# Design review: a helical minibinder against a 2Fe-2S ferredoxin

This site on a 2Fe-2S ferredoxin from Pseudomonadota posed a problem of mixed chemistry. Methionines and phenylalanines lay among acidic side chains, next to a cysteine-rich loop, so a binder had to cover nonpolar surface while leaving the carboxylates either solvated or paired.

Target sequence: MVKITFVQPDGSQQVVDATPGMTVMEAAKANLVPGIEAECGGACACATCHVYVDPEWREKTGEPSEMEEDMLDFAFDVREESRLSCQIKVTEELDGLVVRVPEKQF

Starting binder, 88 residues: SRRARIMEIVRAVLKFFKDFKRNKGKNGKKNARKLLKDIKRRLKKLGLKKLVKQIEDNMKEVEKMKYVKEEELRDLLREFLYELSKHL

Structure prediction before any mutation:
């Protein structure tokens, strides 16, 4: 099991268990994490699974694809650390991952 | 399939903005009209009546623009992509 921490805009945190092979988005939805709606189910068809990934985790989460980069232009408050959580596959290396939930997705 | 046809619409929107940026907005209003007409046609084939209405409203907004402002069009299509994704 891999533990992922979701930090809300108000600073509250939720630690969830994730299985390697699922996505960060899937872990958030399974645990009812507020602020990650992901209505498209991870098809990279919308930007409602937007999260911020601290730079210390960037090497382990990998780089966004061209489609993810293009779709991120539709997210609110895009930053350098922005990712679509449906595009981050959980691996054993991500145990302890911290992601931050943006104030709004839409 | 229904899902594949929806993803074609998503990719068309993403390609439009990539091309818009590459061409620095040249012919932006003409190209925006083409995009929205194509999306409308595809939505009608899918029977997505509420989304057809939404695209028709977006077309009206584009006609009000003297020239297409990338961010204004992106805002309209962000809302559209969100609503479209509910049908996947």
């Amino acid at each position: 099991m891999v533990k992922i921490t979701f930090v809300q805009p108000d600073g509250s945190q939720q630690v969830v268990d994730a299985t390697p092979g699922m996505t960060v988005m899937e872990a958030a939805k399974a645990n009812l994490v507020p602020g990650i709606e992901a209505e498209c189910g991870g098809a990279c068809a919308c930007a409602t699974c937007h999260v911020y990934v601290d730079p210390e985790w960037r090497e382990k989460t990998g780089e966004p694809s061209e489609m993810e980069e293009d779709m991120l232009d539709f997210a609110f408050d895009v930053r350098e650390e922005s990712r679509l959580s449906c595009q981050i596959k959980v691996t054993e290396e991500l145990d302890g991952l911290v992601v931050r939930v943006p104030e709004k997705q839409f | 399939s229904r899902r594949a046809r929806i993803m074609e619409i998503v990719r068309a929107v993403l390609k439009f903005f990539k091309d818009f940026k590459r061409n620095k907005g040249k012919n932006g209003k003409k190209n925006a009209r083409k995009l929205l007409k194509d999306i409308k046609r595809r939505l009608k084939k899918l029977g997505l009546k509420k989304l057809v209405k939404q695209i028709e409203d977006n077309m009206k907004e584009v006609e009000k623009m003297k020239y297409v402002k990338e961010e204004e069009l992106r805002d309209l299509l962000r809302e559209f992509l969100y609503e479209l994704s509910k049908h996947l």

All structures and outcomes described here were predicted computationally, and none was tested by experiment.

The binder met the target through helices 1 and 4. Each mutant was made from, and compared with, the best design up to that point, called the parent sequence.

## The methionine patch and the scaffold

L14->M changed a helix 1 leucine that lay against target M67, D70, M71 and F74. With this mutation, the binder's predicted hold on the target loosened, and leucine stayed. The methionine missed target M67, and binder L81 lost touch with target M71. A flexible, unbranched chain may have settled less well into this patch.

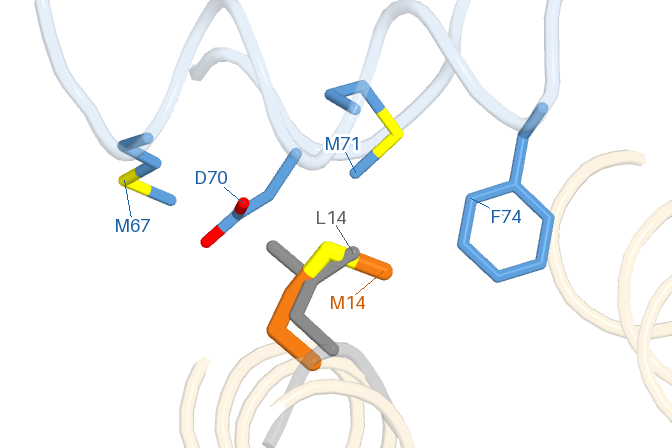
L14->M beside target M67, D70, M71 and F74, with the old side chain in gray, the new one in orange and target residues in blue. Each close-up shows one of several predicted models, with close polar atoms joined by dashes; the discussion ignores those that don't recur across predictions.

L35->F enlarged a helix 2 residue that had no stable contact with the target. Modelled binding was far stronger than that of the parent sequence, and the mutation was carried forward. F35 did not engage the target either, but binder F17 and K21 now rested against target D73, and binder R74 traded its packing on D73 for a hydrogen bond to that residue's backbone. The effect was presumably indirect, perhaps through core packing that adjusted the binding helices.

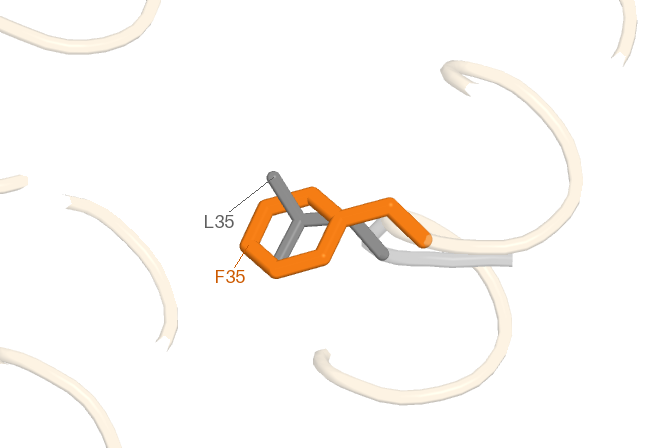
L35->F, with no target residue near enough to be shown.

## The target's loops and the binder's periphery

S85->W put a bulky ring on helix 4, where serine had fitted against target C40, A45 and C46. The mutant was expected to bind less avidly than the parent sequence and was dropped. Tryptophan hydrogen-bonded to the backbone of target A45 and extended to A47, T48 and M71. However, binder L81 lost target M71, and binder K21 and R74 gave up their newly gained contacts with target D73. The ring probably needed more room than the loop offered and shifted the rest of the interface.

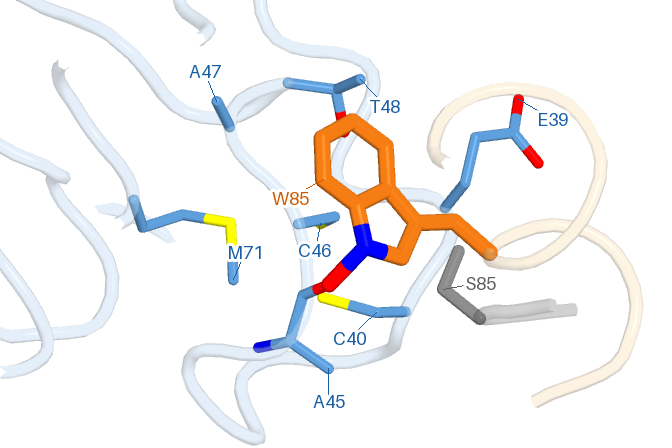
S85->W with target E39, C40, A45, C46, A47, T48 and M71.

N58->D added a negative charge on helix 3, at a position with no lasting target contact. Predicted affinity stayed about the same, and the parent sequence was retained. The aspartate also found no partner, and likely sat too far from the acidic site to be repelled.

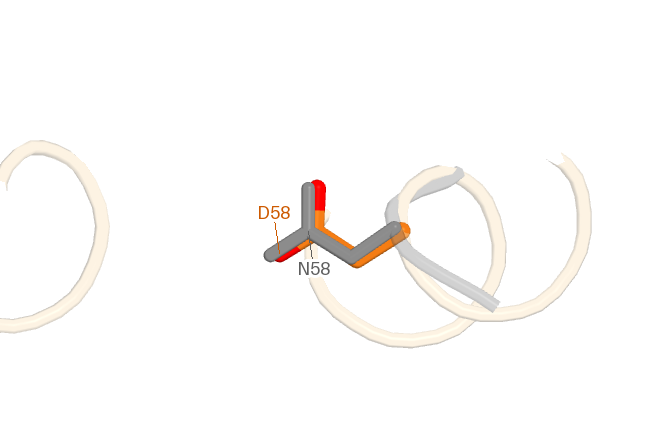
N58->D, with no target residue within drawing distance.

R78->Y replaced a helix 4 arginine that hydrogen-bonded to the backbone of target F74 and lay against F74, F76 and F106. The computed hold on the target weakened, so arginine remained. Tyrosine touched target A47, F74 and F106 but lost F76 and the backbone bond, while binder R74 lost its hydrogen bond and salt bridge to target D73. Arginine seemed to suit this spot because it could lie along aromatic rings while donating a hydrogen bond to a carbonyl.

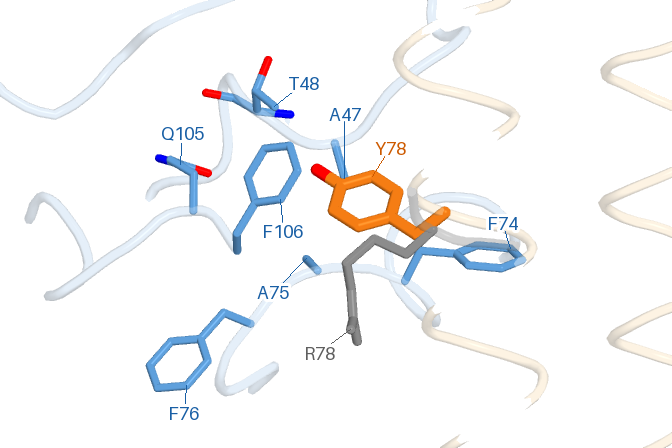
R78->Y among target residues including A47, F74, F76 and F106.

R11->A shortened a helix 1 arginine that only grazed target M67. Binding was predicted to be on par with that of the parent sequence, which was kept. Alanine made no persistent contact, suggesting that an unpaired positive charge here had added little, even against an acidic target.

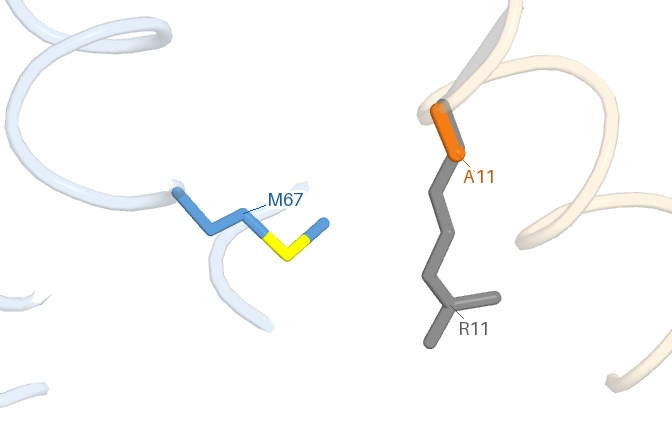
R11->A near target M67.

## Nonpolar residues on and behind the binding face

L14->R, E79->M and Y82->L were made together. Binder L14 had covered target M67, D70, M71 and F74, while on helix 4, E79 had brushed target F106 and Y82 had lain against target E39, T48 and F106. The mutant was expected to bind less avidly and was not taken further. R14 hydrogen-bonded to the backbone of target C44 but left F74, M79 still only skimmed target F106, and L82 lost target T48. A charge in the methionine patch or the missing ring at binder position 82 could each have been costly, but their effects could not be separated.

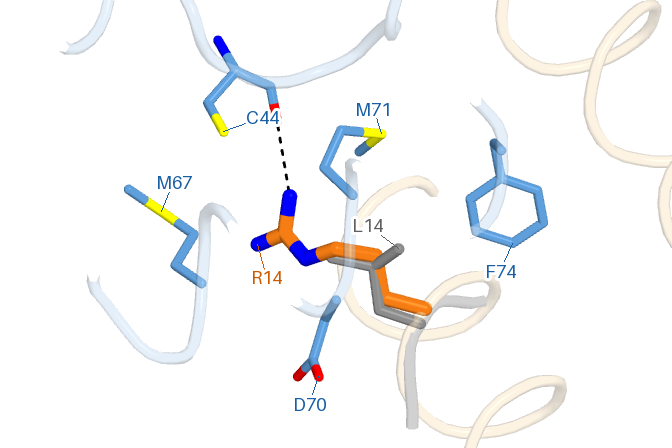
L14->R with target C44, M67, D70, M71 and F74.

I39->L exchanged isomers on helix 2, where isoleucine had no regular contact with the target. Predicted affinity was essentially unchanged, and isoleucine stayed. Leucine likewise remained out of the interface, and the scaffold apparently absorbed the difference in branching.

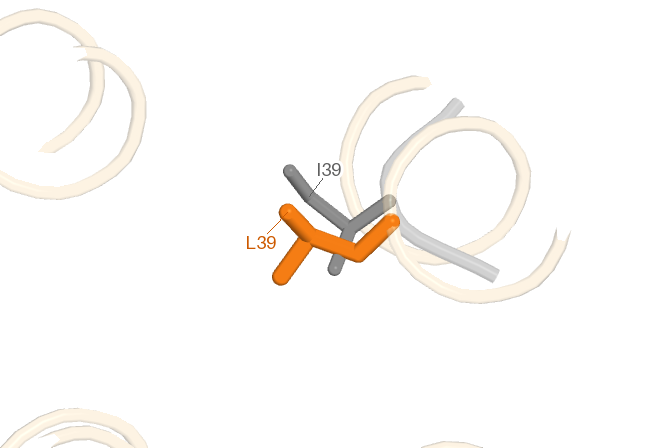
I39->L, with no target residue close enough to appear.

Y82->F removed the hydroxyl from the helix 4 ring that touched target E39, T48 and F106. The binder's modelled hold was about the same, and the parent sequence stood. Phenylalanine touched the same residues, which implied that the ring supplied most of what this position offered.

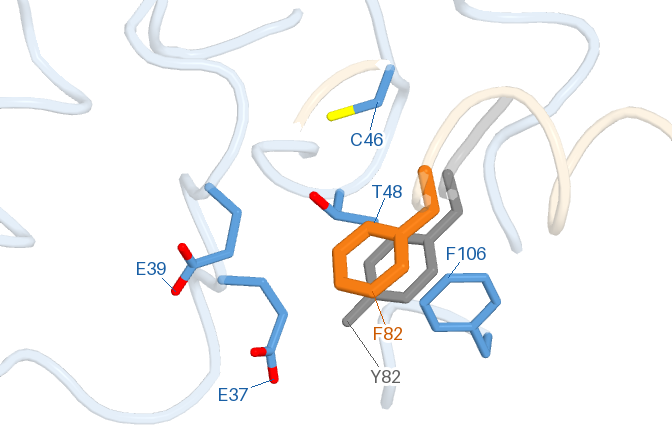
Y82->F with target E37, E39, C46, T48 and F106.

## Around target D73 and F74

F17->W enlarged a helix 1 ring that rested on target D73 and F74. This mutant's computed binding roughly matched that of the parent sequence, and it was not adopted. Tryptophan stayed on target F74 and replaced the packing against D73 with a hydrogen bond. Either aromatic side chain appeared adequate, with no net gain from the new bond.

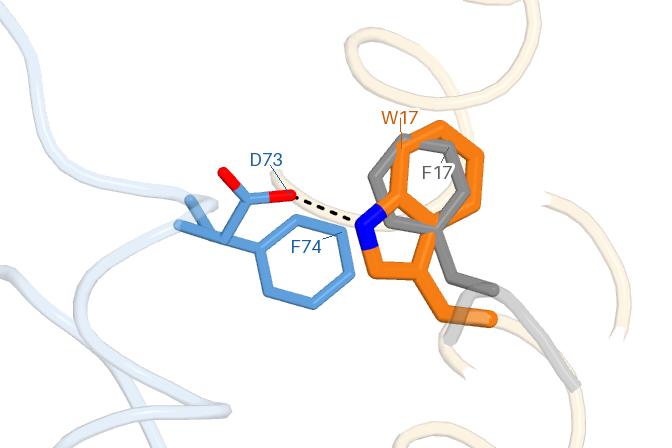
F17->W beside target D73 and F74.

V10->N, L14->R and R74->M altered both binding helices. On helix 1, V10 had touched target A45 and L14 had covered the methionine patch; on helix 4, R74 had bonded to the side chain and backbone of target D73 and leaned on F74. The mutant was expected to bind far less avidly and was discarded. N10 gained a hydrogen bond to the backbone of target A45, but R14 lost target M67 and F74, and M74 kept only the contact with target F74. Binder S85 also lost target A45 and C46. Placing polar groups on nonpolar surface while removing a salt bridge plausibly explained the drop, though no single mutation could be blamed.

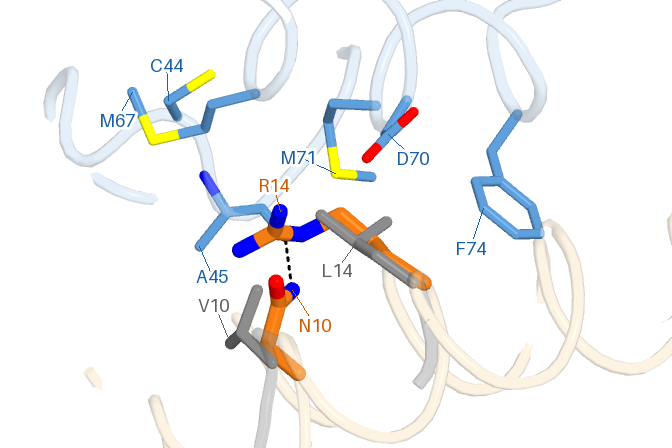
L14->R and V10->N with target C44, A45, M67, D70, M71 and F74.

L76->M, L77->F and E79->R all fell on helix 4. Binder L76 had made no stable target contact, L77 had touched target F74, and E79 had scarcely reached target F106. Predicted affinity went up, and this mutant became the parent sequence. M76 remained out of contact, F77 lay against target F74, and R79 settled onto target F106. Binder L81 gained target C46, and binder Y82 shifted from target E39 to E37. Aromatic pairing and a charge better suited to an acidic target were both plausible contributors, but the gain could be assigned only to the set.

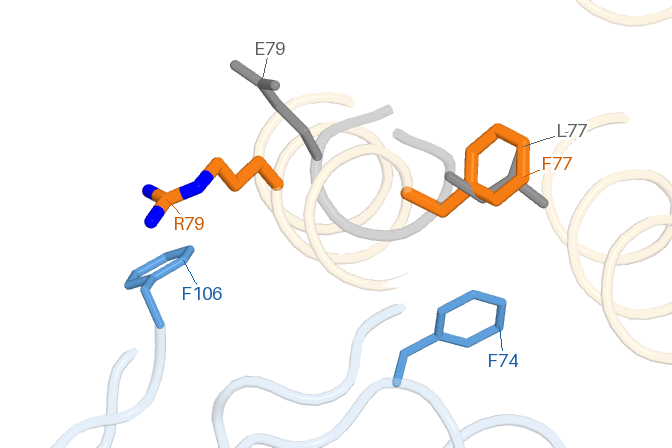
L77->F and E79->R with target F74 and F106.

F17->R put a positive charge in place of the helix 1 ring lying on target D73 and F74. The predicted hold loosened greatly, and phenylalanine was retained. R17 formed a salt bridge with target D73 and still touched F74, but binder R74 lost its own bridge to D73. Binder R78 also lost target F76, and binder L81 lost target C46. The arginine probably competed for an already paired carboxylate while sacrificing the aromatic surface that both phenylalanine and tryptophan provided.

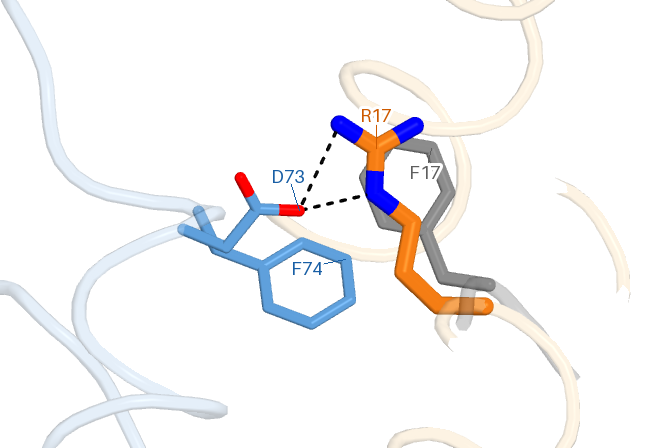
F17->R beside target D73 and F74.

## The target's C-terminus and the surface near its M67

K50->D, R79->E and H87->Q made the binder more acidic. Neither K50 on helix 3 nor H87 on helix 4 had a lasting target contact, whereas R79 had rested on target F106. Modelled binding was weaker than that of the parent sequence, and the mutations were dropped. None of the new residues engaged the target, and binder R74 lost its salt bridge to target D73. This was consistent with a useful role for R79, although general charge repulsion or the accompanying mutations could also have been responsible.

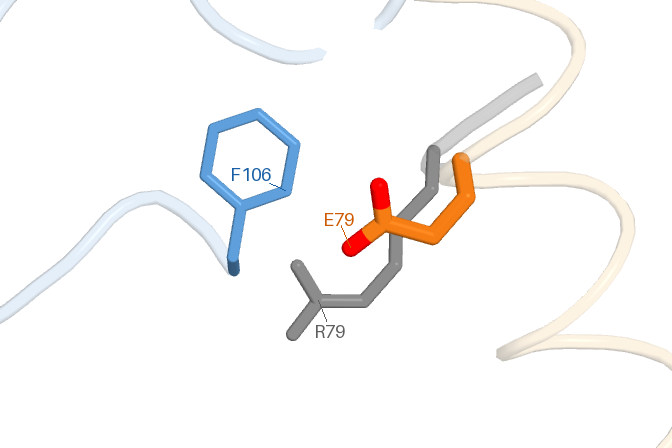
R79->E near target F106.

L14->V shortened the helix 1 leucine that spanned target M67, D70, M71 and F74. The mutant was expected to bind about as well as the parent sequence, which stayed in place. Valine retained only target D70, so the contacts did not explain the result. Since methionine had kept more of them and fared worse, a compact, branched shape may have mattered more than reach.

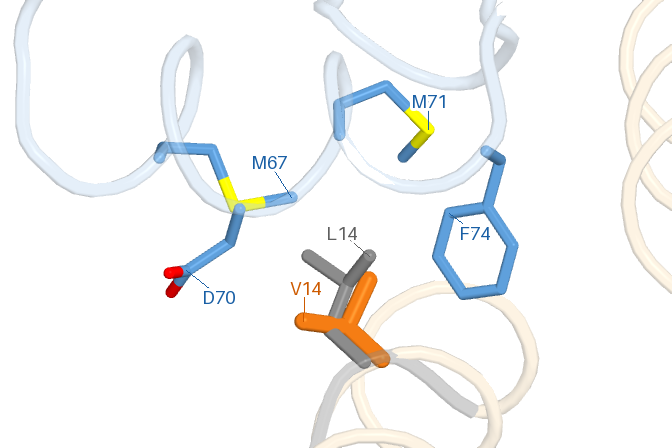
L14->V with target M67, D70, M71 and F74.

M7->F on helix 1 was combined with F77->M and K86->H on helix 4. Binder M7 had lightly touched target A43, A45 and M67, F77 had lain against target F74, and K86 against target E39. Predicted affinity went down sharply, and the mutant was set aside. F7 sat on target A43 and A45, and H86 stayed on target E39, but M77 hardly reached target F74. Binder F17, K21 and R74 each lost a contact with target D73. Removing the ring at binder position 77 may have unsettled this region, but that change was not isolated.

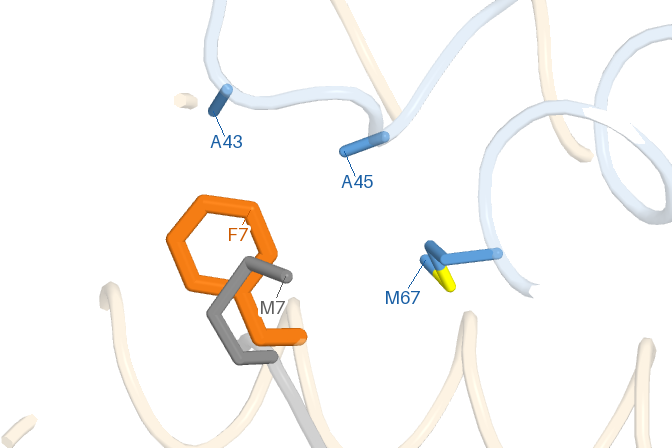
M7->F with target A43, A45 and M67.

## The interface as a whole

The best design carried L35->F, L76->M, L77->F and E79->R. Its predicted binding was far better than that of the starting design, and its interface was modelled with confidence.

Final binder: SRRARIMEIVRAVLKFFKDFKRNKGKNGKKNARKFLKDIKRRLKKLGLKKLVKQIEDNMKEVEKMKYVKEEELRDMFRRFLYELSKHL

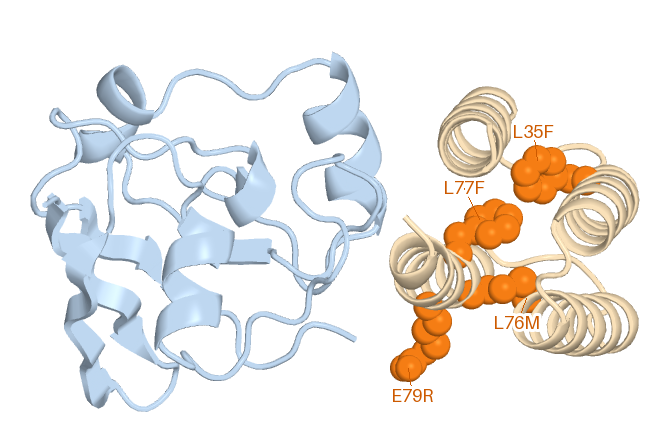
The final complex, with the target in pale blue, the binder in pale orange and side chains that differ from the start as orange spheres.

The predictions favored a nonpolar center around target F74 and M71, built from binder L14, F17, F77 and L81. Position 17 did best with an aromatic ring, and position 14 with leucine or valine. At the acidic rim, binder K18 paired with target E66 and D70, and binder K21 and R74 with target D73. Contacts with D73 were often lost in mutants predicted to bind more weakly, even when the mutations lay elsewhere.

Toward target F76 and F106, the models favored arginine at binder position 78 and accepted tyrosine or phenylalanine at 82. Support for binder F77 and R79 came only from combined mutations. The small binder residues V10 and S85 lay against the cysteine-rich loop, and away from the interface, phenylalanine at 35 gave the largest predicted gain.

The predictions argued against tryptophan at binder position 85, methionine at 14, arginine at 17 and tyrosine at 78. Less directly, they also disfavored arginine at 14 and several acidic substitutions made together. A new hydrogen bond or salt bridge brought no predicted benefit in mutants that gave up existing packing or pairing to make it.